Designing a nanobody against a general stress protein from Fundicoccus ignavus

The target is a general stress protein from Fundicoccus ignavus, or possibly one domain of it.

Target sequence: MSEEKELTREAHVEKVRQLIKDSEIALLTTVTPDGLETRPMVTQEIEFDGDLWFFTLKDTAKVTEIQENPAVNVGYVHKSKSFVSIRGVAEVVEDTDKKEELWNKAYEAIFDVDANDPTLILLKVLVQSVEYWEAGSIVKSAFNIARKLLINDAETEFGTNATVELDV

The binder is a nanobody (VHH) of 117 residues.

Starting sequence: QVQLQESGGGLVQAGGSLRLSCAASGSIDSNQPMGWYRQAPGKQRELVAVIGAYSTNYADSVKGRFTISRDNAKNTVYLQMDSLRPEDTAVYYCNAYSADSPFPLYWGQGTQVTVSS

Structure prediction before any mutation:
């Protein structure tokens, strides 16, 4: 049971990783007092089994929104007409080493800063749940990623690593 | 509501020069980061050059041969292409980036550059 679920889950994760890697646009949705807001973003990295990374500027509405309510969705539309919907938790990350790791020299001109500028920040999305639809399939696939959170200064694990097939 | 229009493409012999223009209209900041991409037949679109308020960046394949510049009074970005090679043949696209991410938000229609040997 667990061995087969792990292999199937790993296959699903790798498939989603490839869909995201090939997608030009991430649609990041945040919660605001006025409802949900969505804007296009560029995914800098997807870690296997986990996290999405984005560059942005700290003095923007999306950063304030995430600091007030970290619940997010990230959507991808792949050119093959596959789709990905990701539920997760976003956080602002101040990590100079990570910024340097993900740095692209073109960003100096695009953001008008160097990699060490404190106005350039990372958003990290801790992926909790993934649903995706493959081109030519009448069913979607879904899986969850267990995340650990602090509750009352105690670490608690939420969610389970599970994979399901759902009707579309 | 931003529109980008490329011009200046054409046919040129190897070793020659062309200057591409990208006129921007609509609600665009005078220092908004802008760039040039190109796409050869059967290949992926690739970044050629980027210009921000204070700096520029070039793909290694064009460094030293291409120069990006802007005239903010005309809301126009230029790509001066010198020492052209047959492998520079492509459709060239101008873009403008989002203000707060490296997302290429707006695109022009493209202009064909053909370099004959």
């Amino acid at each position: 049971m667990s061995e087969e679920k792990e292999l199937t889950r790993e296959a699903h994760v790798e498939k989603v990783r490839q869909l995201i890697k090939d997608s030009e646009i991430a649609l990041l949705t945040t919660v605001t007092p006025d409802g949900l807001e969505t804007r296009p973003m560029v995914t800098q990295e997807i870690e296997f089994d986990g996290d999405l990374w984005f560059f942005t500027l700290k003095d923007t509405a999306k950063v304030t929104e995430i600091q007030e309510n970290p619940a997010v969705n990230v959507g991808y539309v792949h050119k093959s007409k596959s789709f990905v919907s990701i539920r997760g938790v976003a956080e602002v990350v101040e990590d100079t080493d990570k910024k340097e790791e993900l740095w692209n020299k073109a960003y100096e001109a695009i953001f008008d800063v160097d990699a060490n500028d404190p106005t350039l920040i990372l958003l990290k999305v801790l992926v909790q749940s993934v649903e995706y639809w493959e081109a030519g399939s009448i069913v979607k696939s879904a899986f969850n990623i267990a995340r650990k959170l602090l509750i009352n200064d105690a670490e608690t694990e939420f969610g389970t690593n599970a994979t399901v097939e759902l009707d579309v | 509501q931003v529109q980008l229009q490329e011009s200046g493409g054409g046919l040129v012999q190897a070793g020659g020069s062309l200057r591409l223009s990208c006129a921007a209209s609509g609600s665009i900041d005078s220092n908004q980061p802008m760039g040039w991409y190109r796409q050869a037949p059967g290949k992926q679109r690739e970044l050629v050059a980027v210009i921000g308020a204070y700096s520029t960046n070039y793909a290694d394949s064009v460094k030293g041969r291409f120069t990006i510049s802007r005239d903010n009074a005309k809301n126009t970005v230029y790509l001066q292409m010198d020492s052209l090679r047959p492998e520079d043949t492509a459709v060239y696209y101008c873009n403008a980036y989002s203000a707060d991410s490296p997302f290429p938000l707006y695109w022009g229609q493209g202009t064909q550059v053909t370099v004959s040997s």

The site on the target includes a helical stretch from K105 to F111, the loop after it (D112, V113, D114), strand residues P40, M41, V42, T56 and L57, and nearby I25, T60 and K62. Numbering runs sequentially along each chain, without an antibody scheme. All structures and outcomes here are computed predictions, judged at the interface, rather than measurements.

Each design makes one swap in the binding loops (CDRs) of the current lead, which at first is the starting nanobody.

1. D100Q changes a CDR3 aspartate that forms a salt bridge with target K62, hydrogen bonds through its backbone to T56, and rests against L57 and T60. The design is a poorer predicted binder and is set aside. Glutamine keeps the T56 bond and the T60 contact but loses L57 and the salt bridge, so the negative charge probably matters.

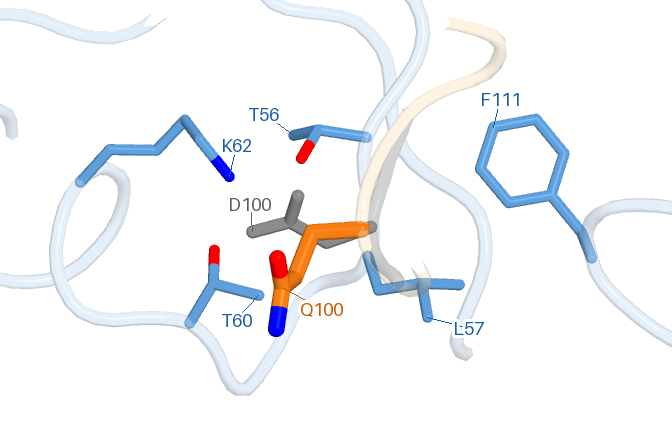
D100Q, with the old side chain in gray, the new one in orange, and target T56, L57, T60, K62 and F111 in blue. These views use one predicted model apiece and draw its polar contacts as dashes; only those that persist from model to model count as bonds in the text.

2. F103N replaces a CDR3 phenylalanine that lies against target I25, P40 and V42. Predicted affinity decreases sharply, and F103 stays. The nanobody can no longer be placed reliably on the target. A short polar side chain is likely a poor substitute for a ring on this hydrophobic patch.

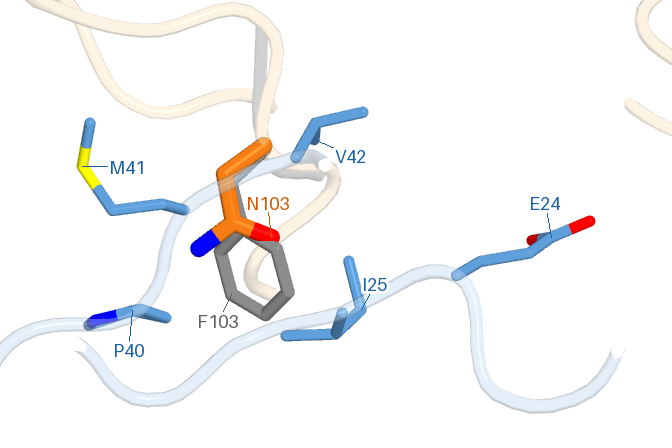
F103N with target E24, I25, P40, M41 and V42.

3. S101Y puts tyrosine in place of a CDR3 serine that only grazes target P40, F55, I110 and F111. The design comes out far behind in the prediction and is dropped. Its position on the target is uncertain, perhaps because the space around the serine cannot hold a ring.

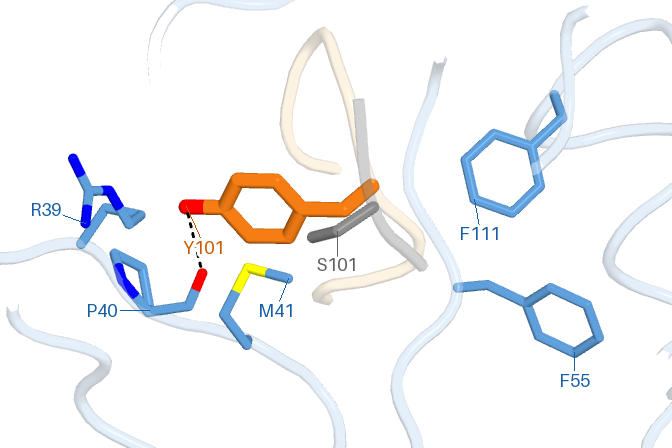
S101Y with target R39, P40, M41, F55 and F111.

4. P33F alters CDR1, where proline sits against target I110. The swap is predicted to impair binding severely, so the current lead stands. No dependable binding arrangement emerges. Phenylalanine may be too bulky here, or the loop may need proline's rigid backbone.

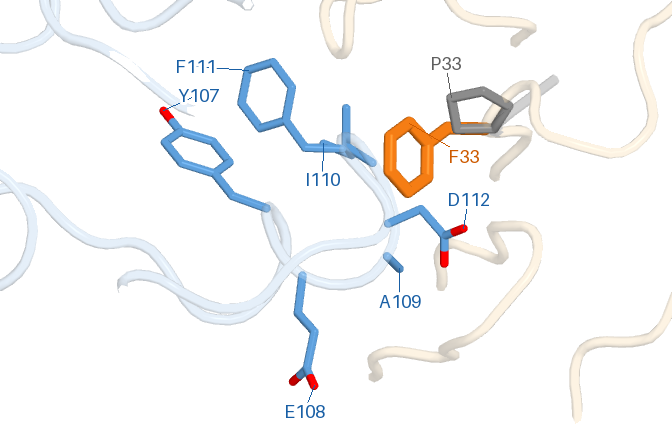
P33F, laid onto the earlier design's pose, with target Y107 through D112.

5. S101E brings an acid to the CDR3 serine that lightly brushes target P40, F55, I110 and F111. Predicted affinity decreases, and serine is retained. Glutamate contacts target M41, hydrogen bonds to T56 and pairs with K62. However, binder D100 loses T56 and L57, and binder Y54 comes off target D112. The new contacts seem to cost more than they return.

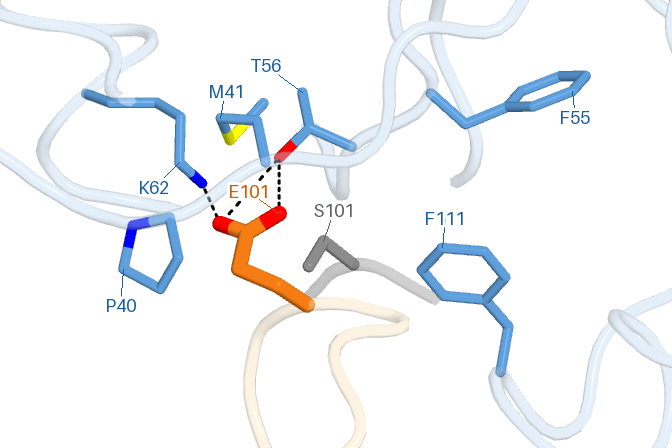
S101E with target P40, M41, F55, T56, K62 and F111.

6. S55R changes a CDR2 serine that scarcely reaches target E108 and A109. The design is a better predicted binder and becomes the current lead. Arginine lies along target E108, A109, D112 and V113, forming salt bridges with E108 and D112 and a backbone hydrogen bond to D112. Its length and positive charge likely suit this acidic surface.

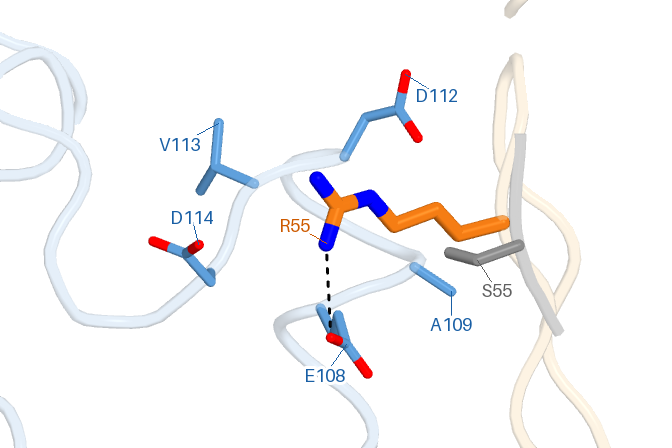
S55R with target E108, A109, D112, V113 and D114.

7. S101D replaces the CDR3 serine, now in faint contact with target P40, M41, F55, I110 and F111. Predicted affinity is essentially unchanged, and the swap is not kept. Like glutamate, aspartate engages target M41, T56 and K62, but the only loss elsewhere is binder D100's contact with target L57. The shorter acid may disturb its neighbors less.

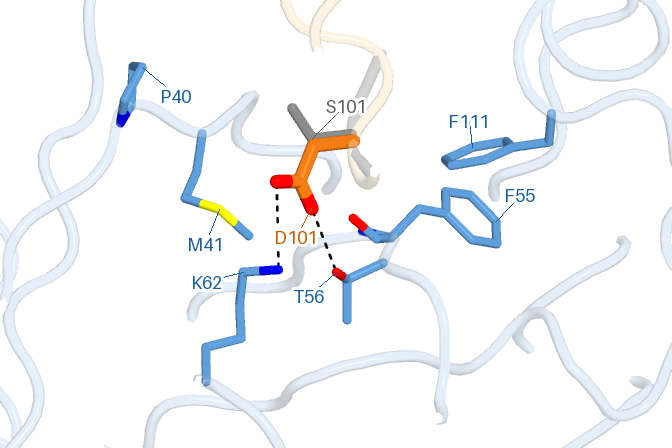
S101D with target P40, M41, F55, T56, K62 and F111.

8. P102V changes a CDR3 proline nestled against target V42, Y107, I110 and F111. The design comes out about level in the prediction, leaving the current lead in place. Valine touches the same residues, which suggests that one small hydrophobic side chain can stand in for another here.

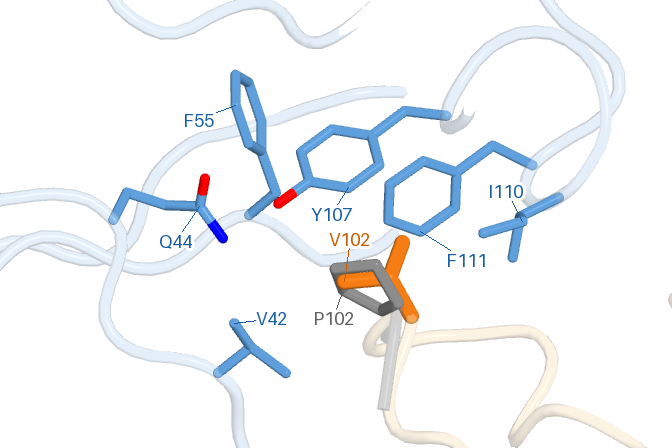
P102V with target V42, Q44, F55, Y107, I110 and F111.

9. N57R replaces a CDR2 asparagine that contacts target K105 and A106 and hydrogen bonds to the K105 backbone. The swap is predicted to impair binding and is discarded. Arginine adds contact with target A109 and a salt bridge with E108, but gives up the hydrogen bond and brings positive charge close to K105. Those costs probably outweigh the gains.

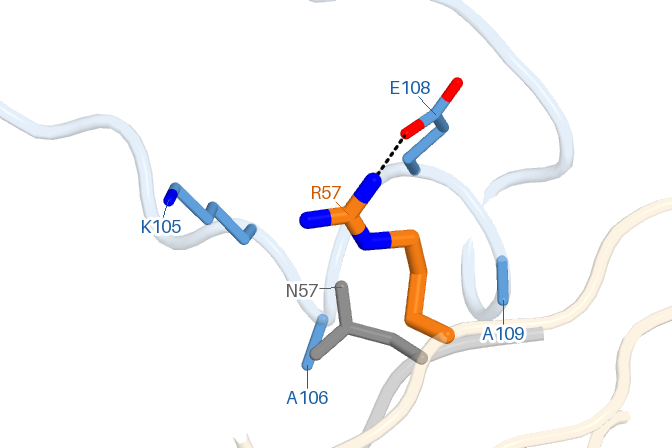
N57R with target K105, A106, E108 and A109.

10. Y54R changes the CDR2 tyrosine that leans on target D112. Predicted affinity stays about the same, and the current lead keeps tyrosine. Arginine preserves the contact and adds a salt bridge with D112. That bridge may add little because binder R55 already pairs with the same aspartate.

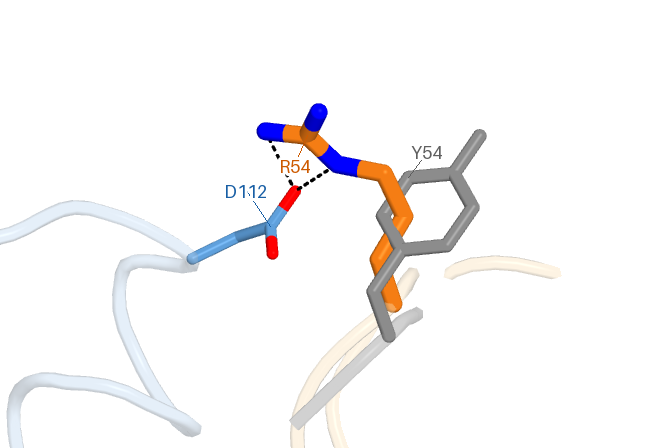
Y54R with target D112.

11. D100Y puts a ring in place of the CDR3 aspartate that pairs with target K62, bonds to T56 and touches L57 and T60. The design is a much poorer predicted binder and is dropped. Tyrosine only skims target T56, L57 and F111. Binder R55 gains a hydrogen bond to the target V113 backbone, apparently too little to offset the loss of aspartate's interactions.

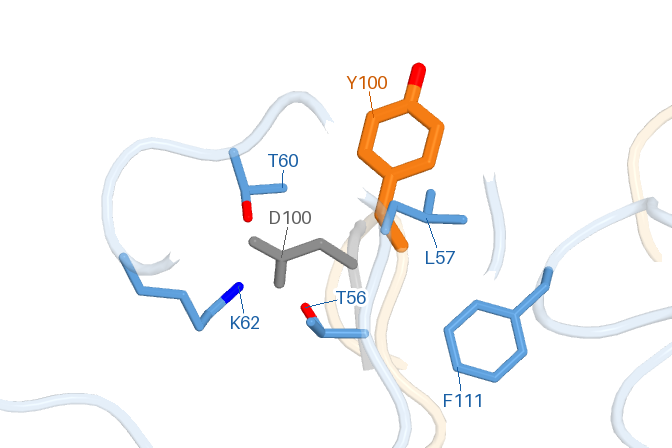
D100Y with target T56, L57, T60, K62 and F111.

12. P33L substitutes leucine for the CDR1 proline resting on target I110. Predicted affinity decreases steeply, so proline stays. As with phenylalanine, the modelled complex is too uncertain for its contacts to be read. Hydrophobic character alone seems insufficient, and proline's compact shape or stiffness may be what counts.

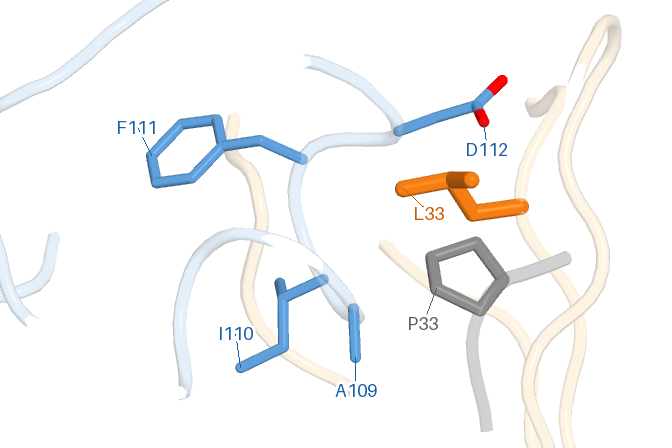
P33L with target A109, I110, F111 and D112.

13. F103Q changes the CDR3 ring that covers target I25, P40 and V42. The design comes out behind in the prediction and is not carried forward. Glutamine reaches the same residues, and binder R55 gains a hydrogen bond to the target V113 backbone. Even so, a polar amide probably matches this greasy patch less well than phenylalanine does.

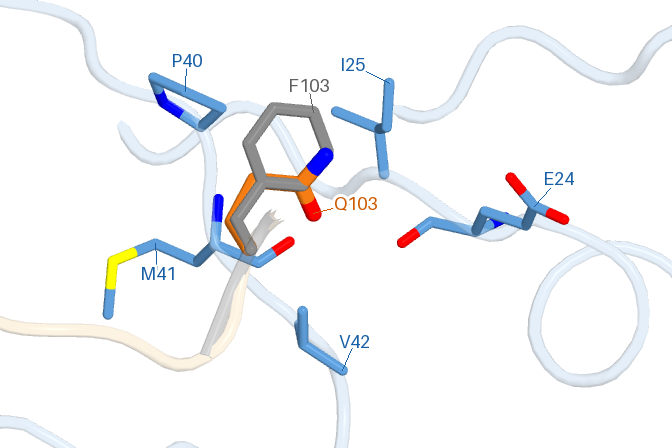
F103Q with target E24, I25, P40, M41 and V42.

14. N57Y replaces the CDR2 asparagine that touches target K105 and A106 and bonds to the K105 backbone. Predicted affinity increases, making this design, with R55 and Y57, the current lead. Tyrosine lies against the same residues without the hydrogen bond. Binder R55 loses its salt bridges with target E108 and D112, while binder K63 no longer sits near the like charge of target K105. Broader packing or reduced repulsion may help, but the contacts do not clearly explain the result.

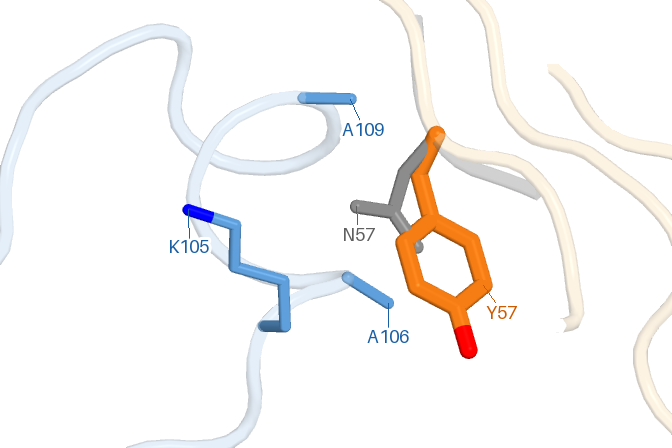
N57Y with target K105, A106 and A109.

15. P102R places arginine at the CDR3 proline that contacts target V42, Y107, I110 and F111. The swap is predicted to improve binding and joins R55 and Y57 in the current lead. Arginine leaves target V42 and Y107, keeps I110 and F111, and hydrogen bonds to the I110 backbone. Target D112 gains hydrogen bonds from binder A53 and R55 and regains its salt bridge with R55, although binder D100 loses target T56 and L57. A richer polar network around the end of the helix is the likely benefit.

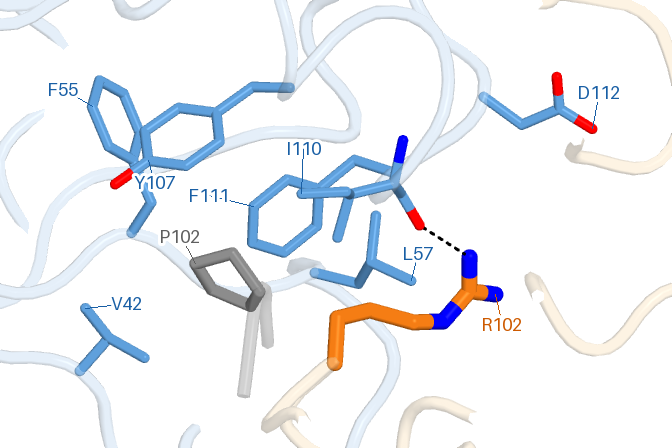
P102R with target V42, F55, L57, Y107, I110, F111 and D112.

16. P33L is now made in the updated lead, where the CDR1 proline still meets target I110. The design is a poorer predicted binder and is set aside. Leucine keeps the I110 contact, but binder A53, Y54 and R55 all lose their backbone hydrogen bonds to target D112. The larger side chain may nudge CDR2 out of position.

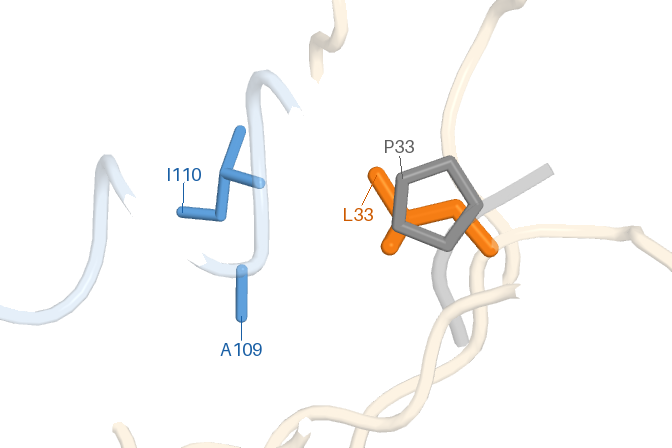
P33L with target A109 and I110.

17. D100G removes the side chain of the CDR3 aspartate, which now holds target K62 by a salt bridge and a backbone hydrogen bond. Predicted affinity decreases, and aspartate remains. Glycine makes only glancing contact with target T56, T60 and K62. As with glutamine and tyrosine, losing the charge pair is a likely cause.

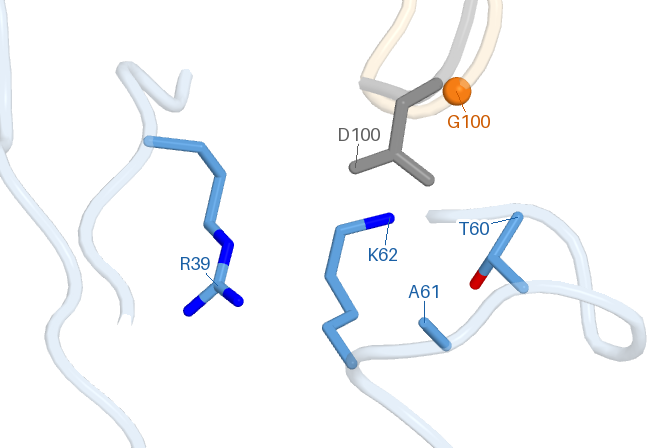
D100G with target R39, T60, A61 and K62.

The best design overall is design 15, which carries S55R, N57Y and P102R. It is a far better predicted binder than the starting nanobody, and its interface is modelled with confidence.

Final sequence: QVQLQESGGGLVQAGGSLRLSCAASGSIDSNQPMGWYRQAPGKQRELVAVIGAYRTYYADSVKGRFTISRDNAKNTVYLQMDSLRPEDTAVYYCNAYSADSRFPLYWGQGTQVTVSS

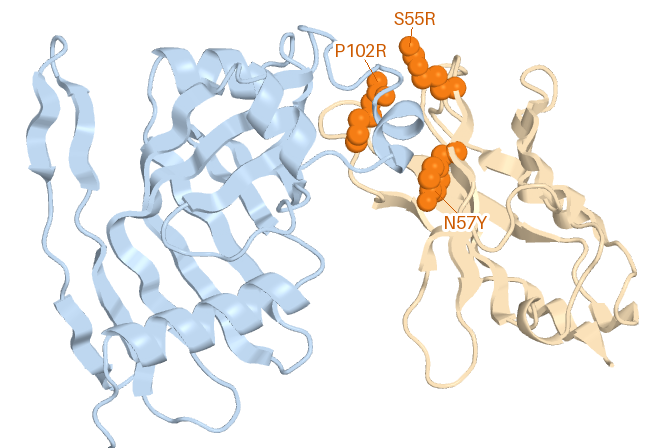
The whole final complex, with the target in pale blue, the binder in pale orange, and side chains that differ from the start as orange spheres.

Against this target, the predictions favor a binder that grips the K105 to F111 helix and the acidic loop beyond it. In CDR2, that means a long, positive side chain at 55, where arginine ends up paired with target D112 and D114, and an aromatic one at 57 against target K105 and A106. The backbone of binder residues 53 to 55 also bonds to target D112, and position 54 accepts tyrosine or arginine. Binder P33, V50 and Y97 gather around target I110.

In CDR3, the predictions favor aspartate at 100 for target K62, a small residue at 101, arginine at 102 to reach the target I110 backbone, and phenylalanine at 103 over target I25, P40, M41 and V42. They disfavor larger hydrophobic residues in place of binder P33, positive charge at 57, loss of the acid at 100, long or bulky side chains at 101, and polar amides at 103. A new salt bridge alone does not ensure higher predicted affinity, so each one should be weighed against nearby charges and the contacts it displaces.